# Side-chain swaps in a nanobody against a LysM domain protein

The target is a LysM peptidoglycan-binding domain-containing protein from Actinomycetes, or possibly one domain of it: MATPRASDDEGVVVMPGDTLWSIAASRSGPFASDLDIALEWPKWYAANKTTIGEDPAVLHPGQVLKPPPRT

The starting binder is a nanobody (VHH) of 123 residues: DVQLVESGGGLVQPGGSLRLSCAASGFTFSTYLMGWFRQAPGKEREFIGAINSSGSYTFYAISEKGRFTISRDNSKNTLYLQMNSLRPEDTAVYYCAKFGDADDLPDDVETYWGQGTLVTVSS

Predicted structure:
Amino acid sequence: MATPRASDDEGVVVMPGDTLWSIAASRSGPFASDLDIALEWPKWYAANKTTIGEDPAVLHPGQVLKPPPRT
Amino acid sequence: DVQLVESGGGLVQPGGSLRLSCAASGFTFSTYLMGWFRQAPGKEREFIGAINSSGSYTFYAISEKGRFTISRDNSKNTLYLQMNSLRPEDTAVYYCAKFGDADDLPDDVETYWGQGTLVTVSS
């Protein structure tokens, strides 16, 4: 399921069923490998740790996540 | 400098078990998300799972479900991977990884890798 994508100046709104993996995948483009995604999702966690909390696997629909700094 | 040194690899029979260790130095181990990856010959490096800084939560790639367990001992700066019910397709070099964290200065978000430890699963 594709998640809605915010503009470059807005955060990503967590939808039911989203994980950091799926959010990172949706932002990495159609040619991203599993390795690309595996390296990206922890950056999303690091950028949003105060919103997400201690468990990177627990997201709540409606949370707004900021994209990590561009690499 | 960040150093990650994996150990515990070796030859094991199918159905067997191994515990890998990763000794960490050069950073404050207890504050970082850590993970395990592996790379079979001719394949891209593959994510196994990650563990949060306190060790209270783990996340695993779907493909390994129930066979691998990640843990850490922050008093020993050591990350562990317990592998059970090993299969020949688990043959790979296993890498410890340190992920970036929001607490890094000067905002180093790069992943750091160990040199790996070889696991061979063969009858």

Numbering runs sequentially along each chain and follows no antibody scheme. None of these binders has been made or assayed, so every structure and outcome is a prediction.

The site is largely helical. In the starting model, binder framework residues F37, R45, F47 and W113 cover a hydrophobic patch formed by target W21, L35, A38 and L39. Binder L33, F47, A50 and F59 surround target W41. Nearby, CDR2 meets the acidic target loop at E54 and D55, while CDR3 runs along target L39, P42, K43 and K49.

## A50->Q

A50->Q in CDR2 is predicted to be unfavorable for binding. The alanine rests against target W41, whereas the glutamine mutant cannot be placed with confidence. A longer, polar side chain probably fits poorly where a methyl group meets the indole ring. The starting design is kept.

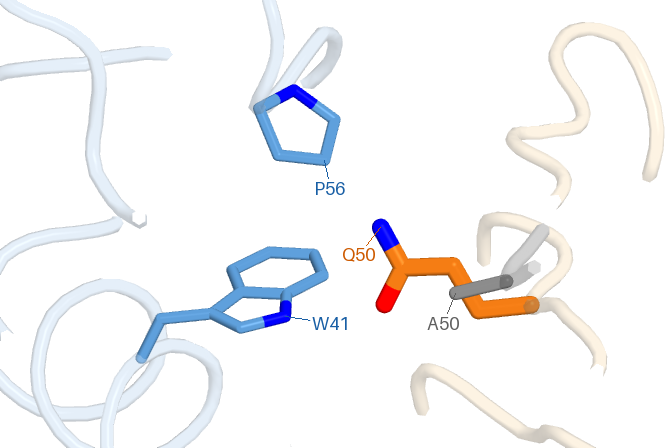
A50->Q beside target W41 and P56, with the old side chain in gray, the new one in orange and target residues in blue. Each close-up shows one of several predicted models, with close polar atoms joined by dashes; some don't hold up in repeat predictions, and the text doesn't count them.

## T111->K

Once T111->K is introduced in CDR3, the binder is expected to hold the target far more loosely. The threonine lies against target L39, and the mutant has no reliable bound arrangement. A long, charged side chain plausibly suits this hydrophobic patch badly, and T111 stays.

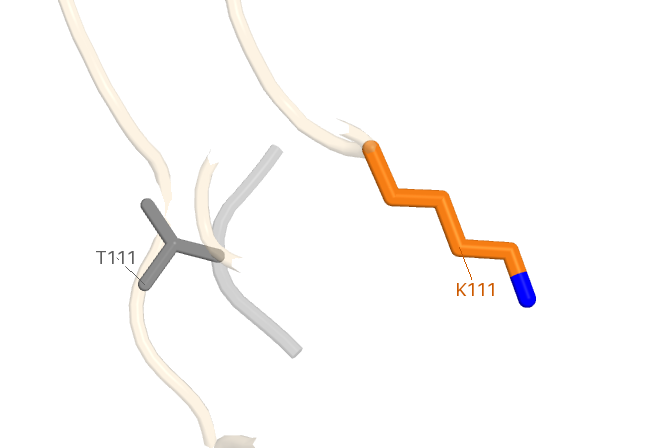
T111->K, with the old binder laid onto the new pose.

## L33->F

Predicted binding with L33->F worsens sharply. This CDR1 leucine touches target W41 and Y45, but with phenylalanine the position of the binder becomes uncertain. Both side chains are hydrophobic, which suggests that the difficulty lies in the size or shape of the rigid ring. The swap is set aside.

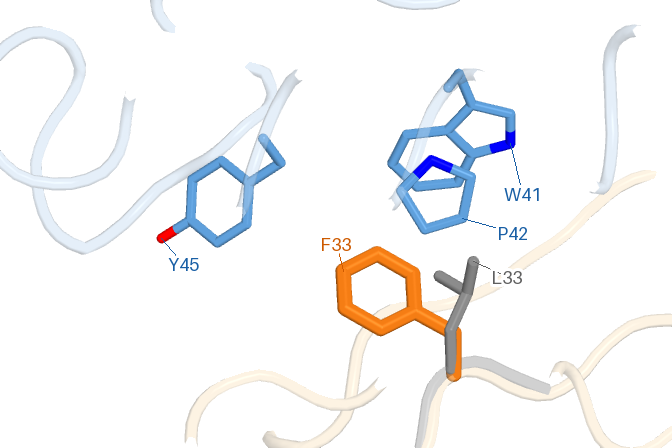
L33->F near target W41, P42 and Y45, with the old binder superposed on the new pose.

## N52->H and T111->F

For N52->H with T111->F, the computed verdict is a large loss. In the starting design, N52 in CDR2 hydrogen-bonds to the backbone of target E54, and binder T111 meets target L39. The mutant gives no trustworthy complex. Either new ring might crowd its surroundings, but their effects cannot be separated, and neither is kept.

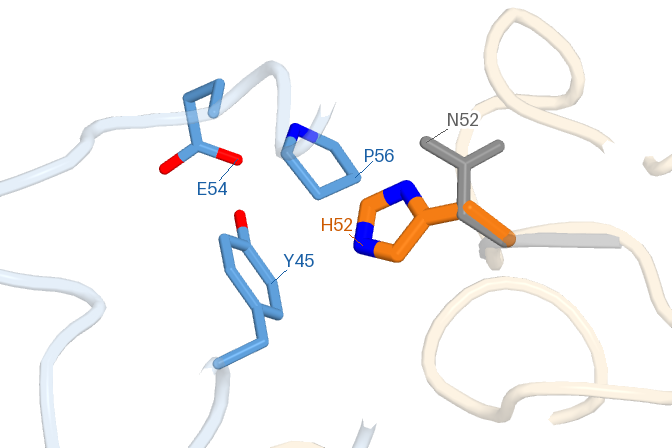
N52->H near target Y45, E54 and P56, with the old binder overlaid on the new pose.

## Y57->N and T111->I

Together, Y57->N and T111->I are predicted to be strongly unfavorable. The first removes a CDR2 ring that lies against target D55, and the second replaces the threonine beside target L39 with a larger, wholly nonpolar residue. The resulting model is too uncertain to show which matters more. The starting design remains the best design so far.

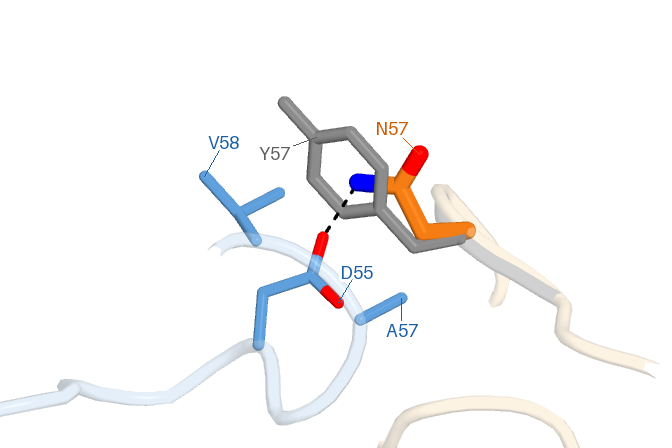
Y57->N near target D55, A57 and V58, with the old binder laid onto the new pose.

## N52->S

With N52->S in place, the binder is predicted to grip the target more tightly. Serine gives up the hydrogen bond to the backbone of target E54 but still touches that residue, and binder A102 in CDR3 gains a contact with target A47. The smaller side chain may let the binder settle a little differently, outweighing the lost bond. This mutant becomes the best design so far.

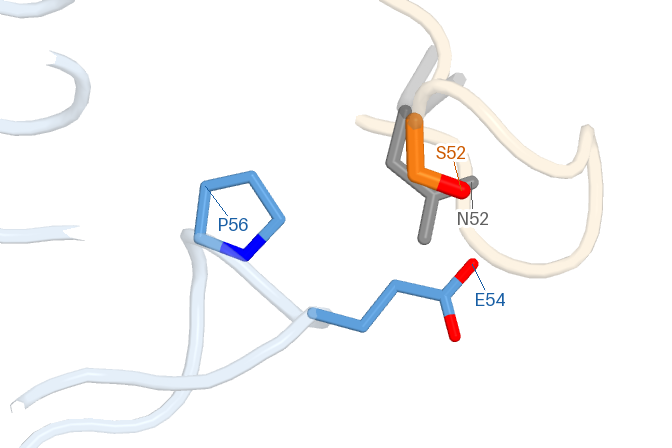
N52->S beside target E54 and P56.

## T31->S

Modelled binding with T31->S holds about level. T31 in CDR1 makes a backbone hydrogen bond to target K49, which the serine only grazes. Neither that bond nor the threonine methyl group appears to contribute much. With nothing gained, T31 is retained.

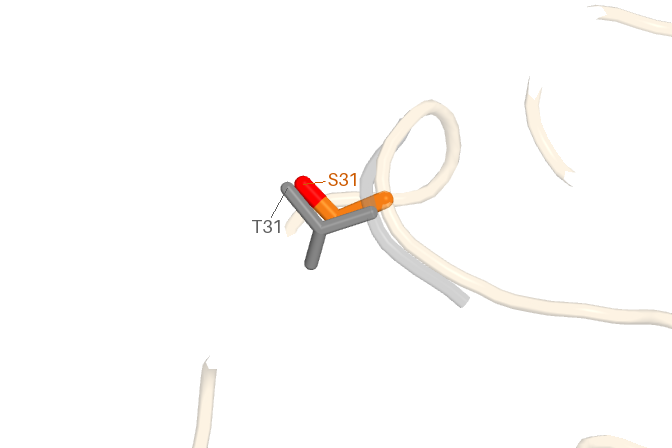
The binder swap T31->S in close-up.

## L33->V

The computed verdict on L33->V is a loss. Valine keeps the contact with target Y45 but no longer reaches target W41. Elsewhere, binder F99 meets that tryptophan and binder D103 hydrogen-bonds to target T50, while binder F37 and A102 lose target L35 and A47, respectively. The shorter side chain seems to leave a gap for which these shifts do not compensate, and leucine stays.

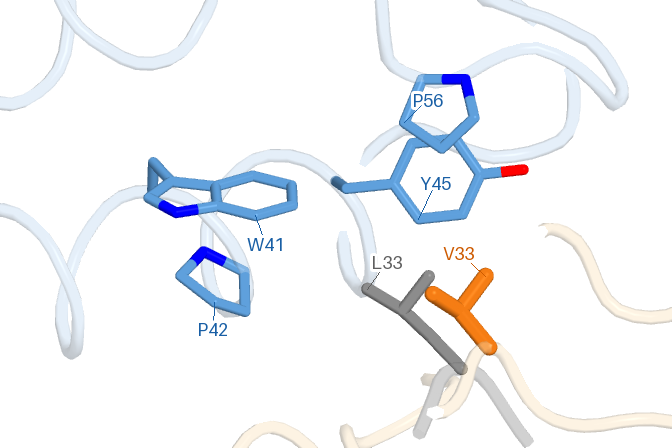
L33->V among target W41, P42, Y45 and P56.

## L33->I and S53->T

L33->I combined with S53->T is unfavorable for predicted binding. Like valine, isoleucine keeps target Y45 and loses W41. Binder position 53 in CDR2 remains peripheral, skimming target E54 and now also K49. Binder D103 gains a hydrogen bond to the backbone of target T50, and binder A102 leaves target A47. The parallel with valine suggests that branching near the backbone suits position 33 poorly, although S53->T may share the responsibility. Both swaps are dropped.

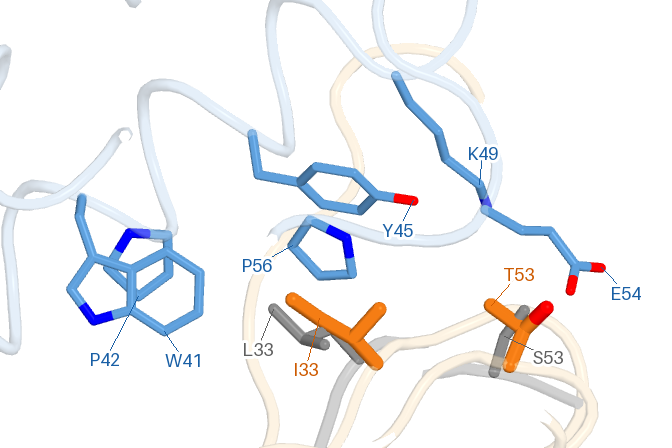
L33->I and S53->T with target W41, P42, Y45, K49, E54 and P56.

## S54->D

Once S54->D is made in CDR2, the binder is expected to bind more loosely. The serine hydrogen-bonds to target E54, whereas aspartate finds no lasting partner, probably because the two carboxylates repel. Binder S53 and D103 gain hydrogen bonds to target E54 and T50, respectively, but binder F37, Y57 and T111 lose their respective contacts with target A38, E54 and L39. Serine is retained.

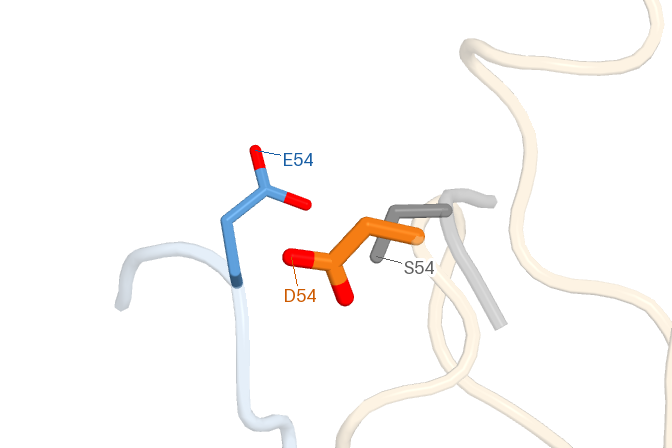
Binder S54->D beside target E54.

## S52->R and G100->M

Predicted binding with S52->R and G100->M worsens greatly. Binder S52 sits against target E54, and G100 in CDR3 just brushes target A46. No dependable pose emerges once both are enlarged. Arginine may lack room despite the acidic loop nearby, or losing glycine may distort CDR3. The pair leaves this open and is not carried forward.

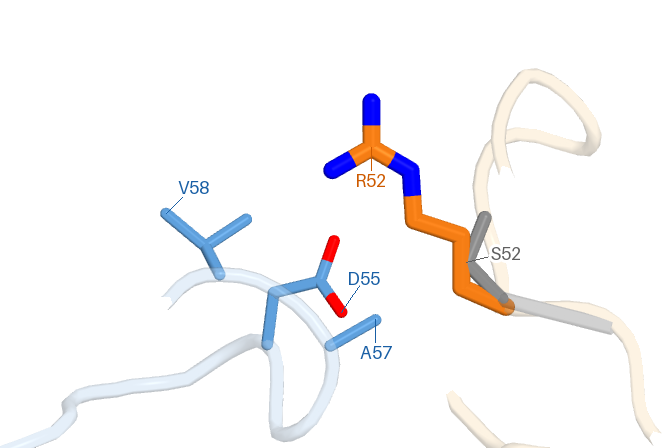
S52->R near target D55, A57 and V58, with the old binder superposed on the new pose.

## L33->D

For L33->D, the prediction is a heavy loss. The leucine that meets target W41 and Y45 is gone, and the mutant cannot be positioned reliably. Burying a carboxylate against these rings would likely cost both its hydration and the original hydrophobic contact. The best design so far still carries only N52->S.

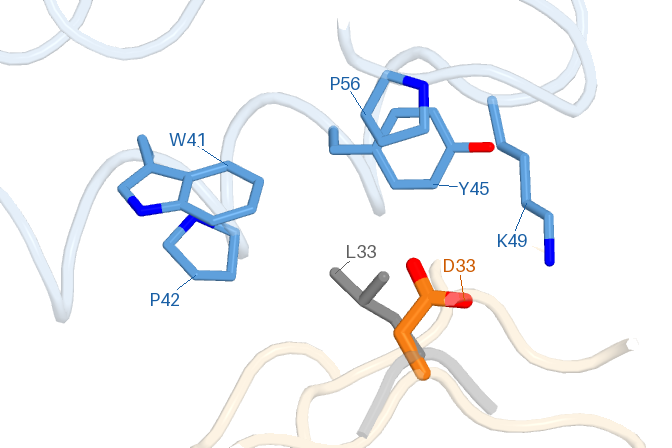
L33->D with target W41, P42, Y45, K49 and P56.

## V109->Y

V109->Y in CDR3 is predicted to be favorable for binding. Valine touches target K43 and P69. Tyrosine keeps both and extends to target A46, A47 and P68, although binder A102 gives up its own contact with target A47. Alanine methyl groups and proline rings offer a nonpolar surface, and the broad aromatic side chain probably gains by covering more of it. The swap joins N52->S in the best design so far.

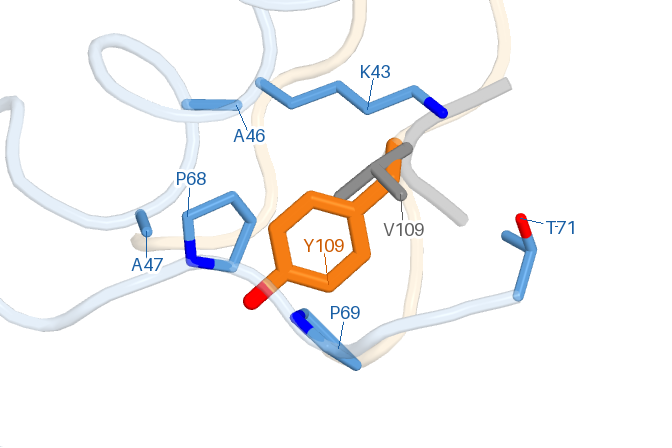
V109->Y with target K43, A46, A47, P68, P69 and T71.

## S56->R

With S56->R in CDR2, the binder is expected to bind much as before. Serine scarcely reaches target E54, while arginine forms a salt bridge with it. The new attraction may be offset by the cost of desolvating the charges and ordering a flexible side chain. The best design so far is unchanged.

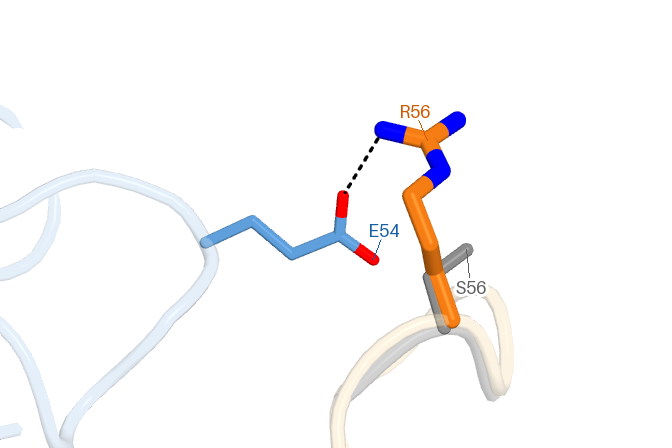
S56->R beside target E54.

## L33->W

Computed binding with L33->W deteriorates severely. In place of leucine's fit against target W41 and Y45, the mutant offers no convincing bound structure. As with phenylalanine, a bulky ring probably exceeds the available space, and leucine is kept.

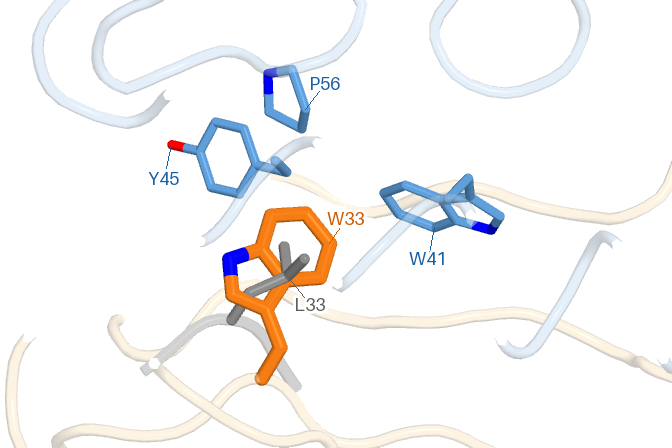
L33->W with target W41, Y45 and P56.

## Y109->I

The predicted verdict on Y109->I is a loss. Isoleucine retains target P69 but gives up target K43, A46, A47 and P68. Taken with the earlier valine, this suggests that hydrophobicity alone is insufficient and that the reach of tyrosine, from helix to loop, is what counts. Y109 stays.

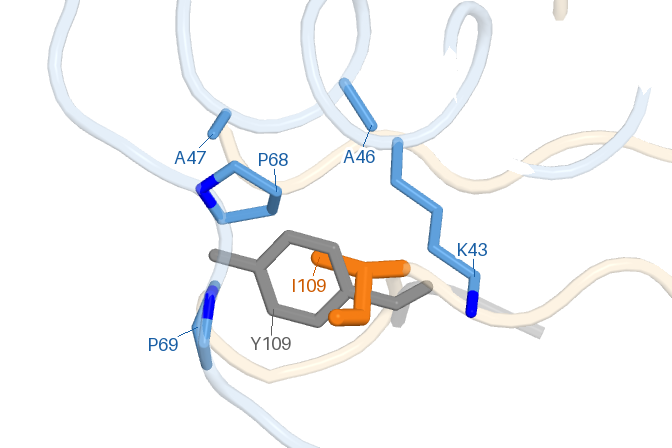
Y109->I with target K43, A46, A47, P68 and P69.

## F99->I and D103->Y

The CDR3 pair F99->I and D103->Y is highly unfavorable for modelled binding. Beforehand, binder F99 lies against target P42 and binder D103 hydrogen-bonds to target T50. Afterwards, the geometry is too uncertain to interpret. Aromatic rings often pair well with proline, so losing the phenylalanine could be costly, but neither swap is examined alone. Both are discarded.

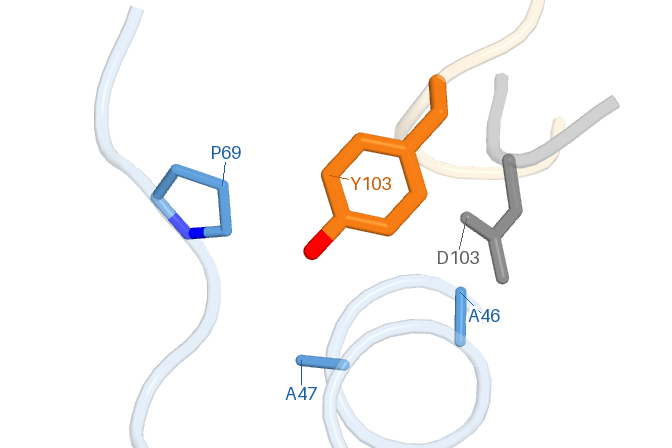
D103->Y near target A46, A47 and P69, with the old binder overlaid on the new pose.

## D101->Q

Once D101->Q is made in CDR3, the binder is predicted to bind about as well as before. Aspartate forms a salt bridge with target K49, whereas glutamine makes only a glancing contact with target A46. The bridge appears dispensable, perhaps because water competes well for both charges. The swap brings no advantage, so D101 remains.

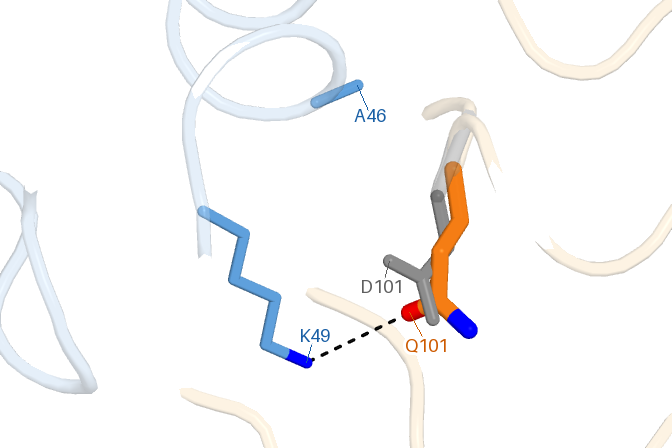
D101->Q beside target A46 and K49.

## S52->N and S56->R

Predicted binding with S52->N and S56->R improves. The serines give way to residues that bond to different parts of target E54: asparagine restores the hydrogen bond to its backbone, and arginine forms a salt bridge with its side chain. Binder S54 loses its hydrogen bonds to that glutamate, while binder L33 gains a contact with target P42.

S56->R alone is about neutral, and asparagine fares worse than serine at position 52 in the starting background. The benefit therefore seems to depend on context, possibly because the two residues hold the glutamate jointly. Both swaps are kept.

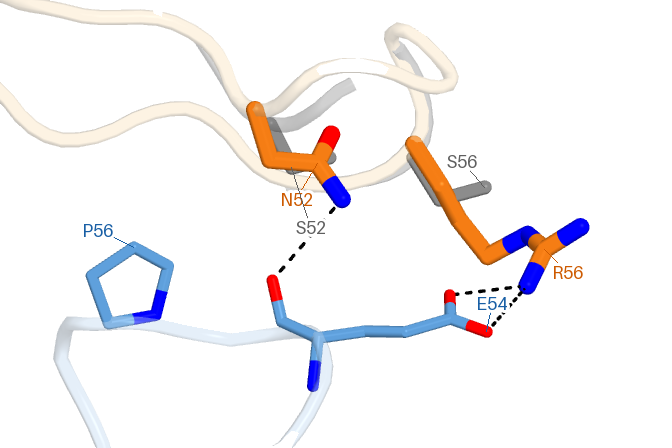
S52->N and S56->R with target E54 and P56.

## The design carrying S56->R and V109->Y

The last mutant is the best design overall: DVQLVESGGGLVQPGGSLRLSCAASGFTFSTYLMGWFRQAPGKEREFIGAINSSGRYTFYAISEKGRFTISRDNSKNTLYLQMNSLRPEDTAVYYCAKFGDADDLPDDYETYWGQGTLVTVSS

Because position 52 returns to asparagine, this design differs from the start only by S56->R and V109->Y. Its predicted binding is far better than that of the start, and its interface is modelled with moderate confidence.

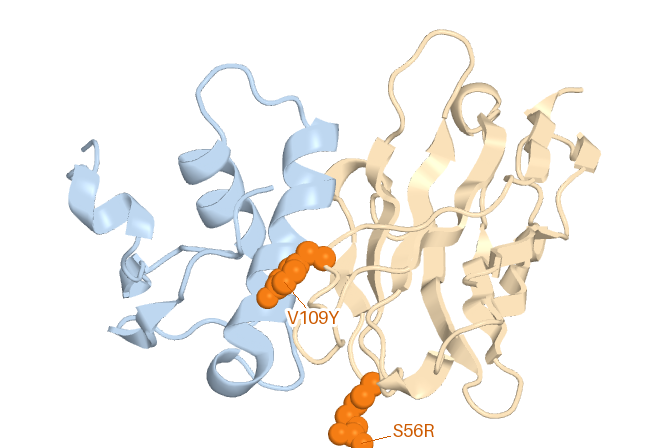
The whole final complex, with the target in pale blue, the binder in pale orange and the side chains changed by S56->R and V109->Y as orange spheres.

## What this target wants from a binder

The predictions favor a closely fitted hydrophobic center around target W41. Binder position 33 does best with leucine, ahead of the shorter, aromatic and charged alternatives tried, and position 50 prefers alanine to glutamine. Binder F47 and F59 complete this cluster, while F37, R45 and W113 cover the neighboring patch at target L35, A38 and L39, although no swap probes their roles. Binder T111 is best kept against target L39 and binder F99 against target P42, with the caveat that only T111->K is examined in isolation.

Around this center, the models favor a broad aromatic side chain, tyrosine, at binder position 109, spanning target K43, A46, A47, P68 and P69. They also favor binder N52 together with R56 at target E54. A single salt bridge, whether added at binder position 56 or removed at 101, changes predicted binding little. The features to avoid are extra bulk beside target W41, charge at binder positions 33 and 111, and an acidic side chain facing target E54.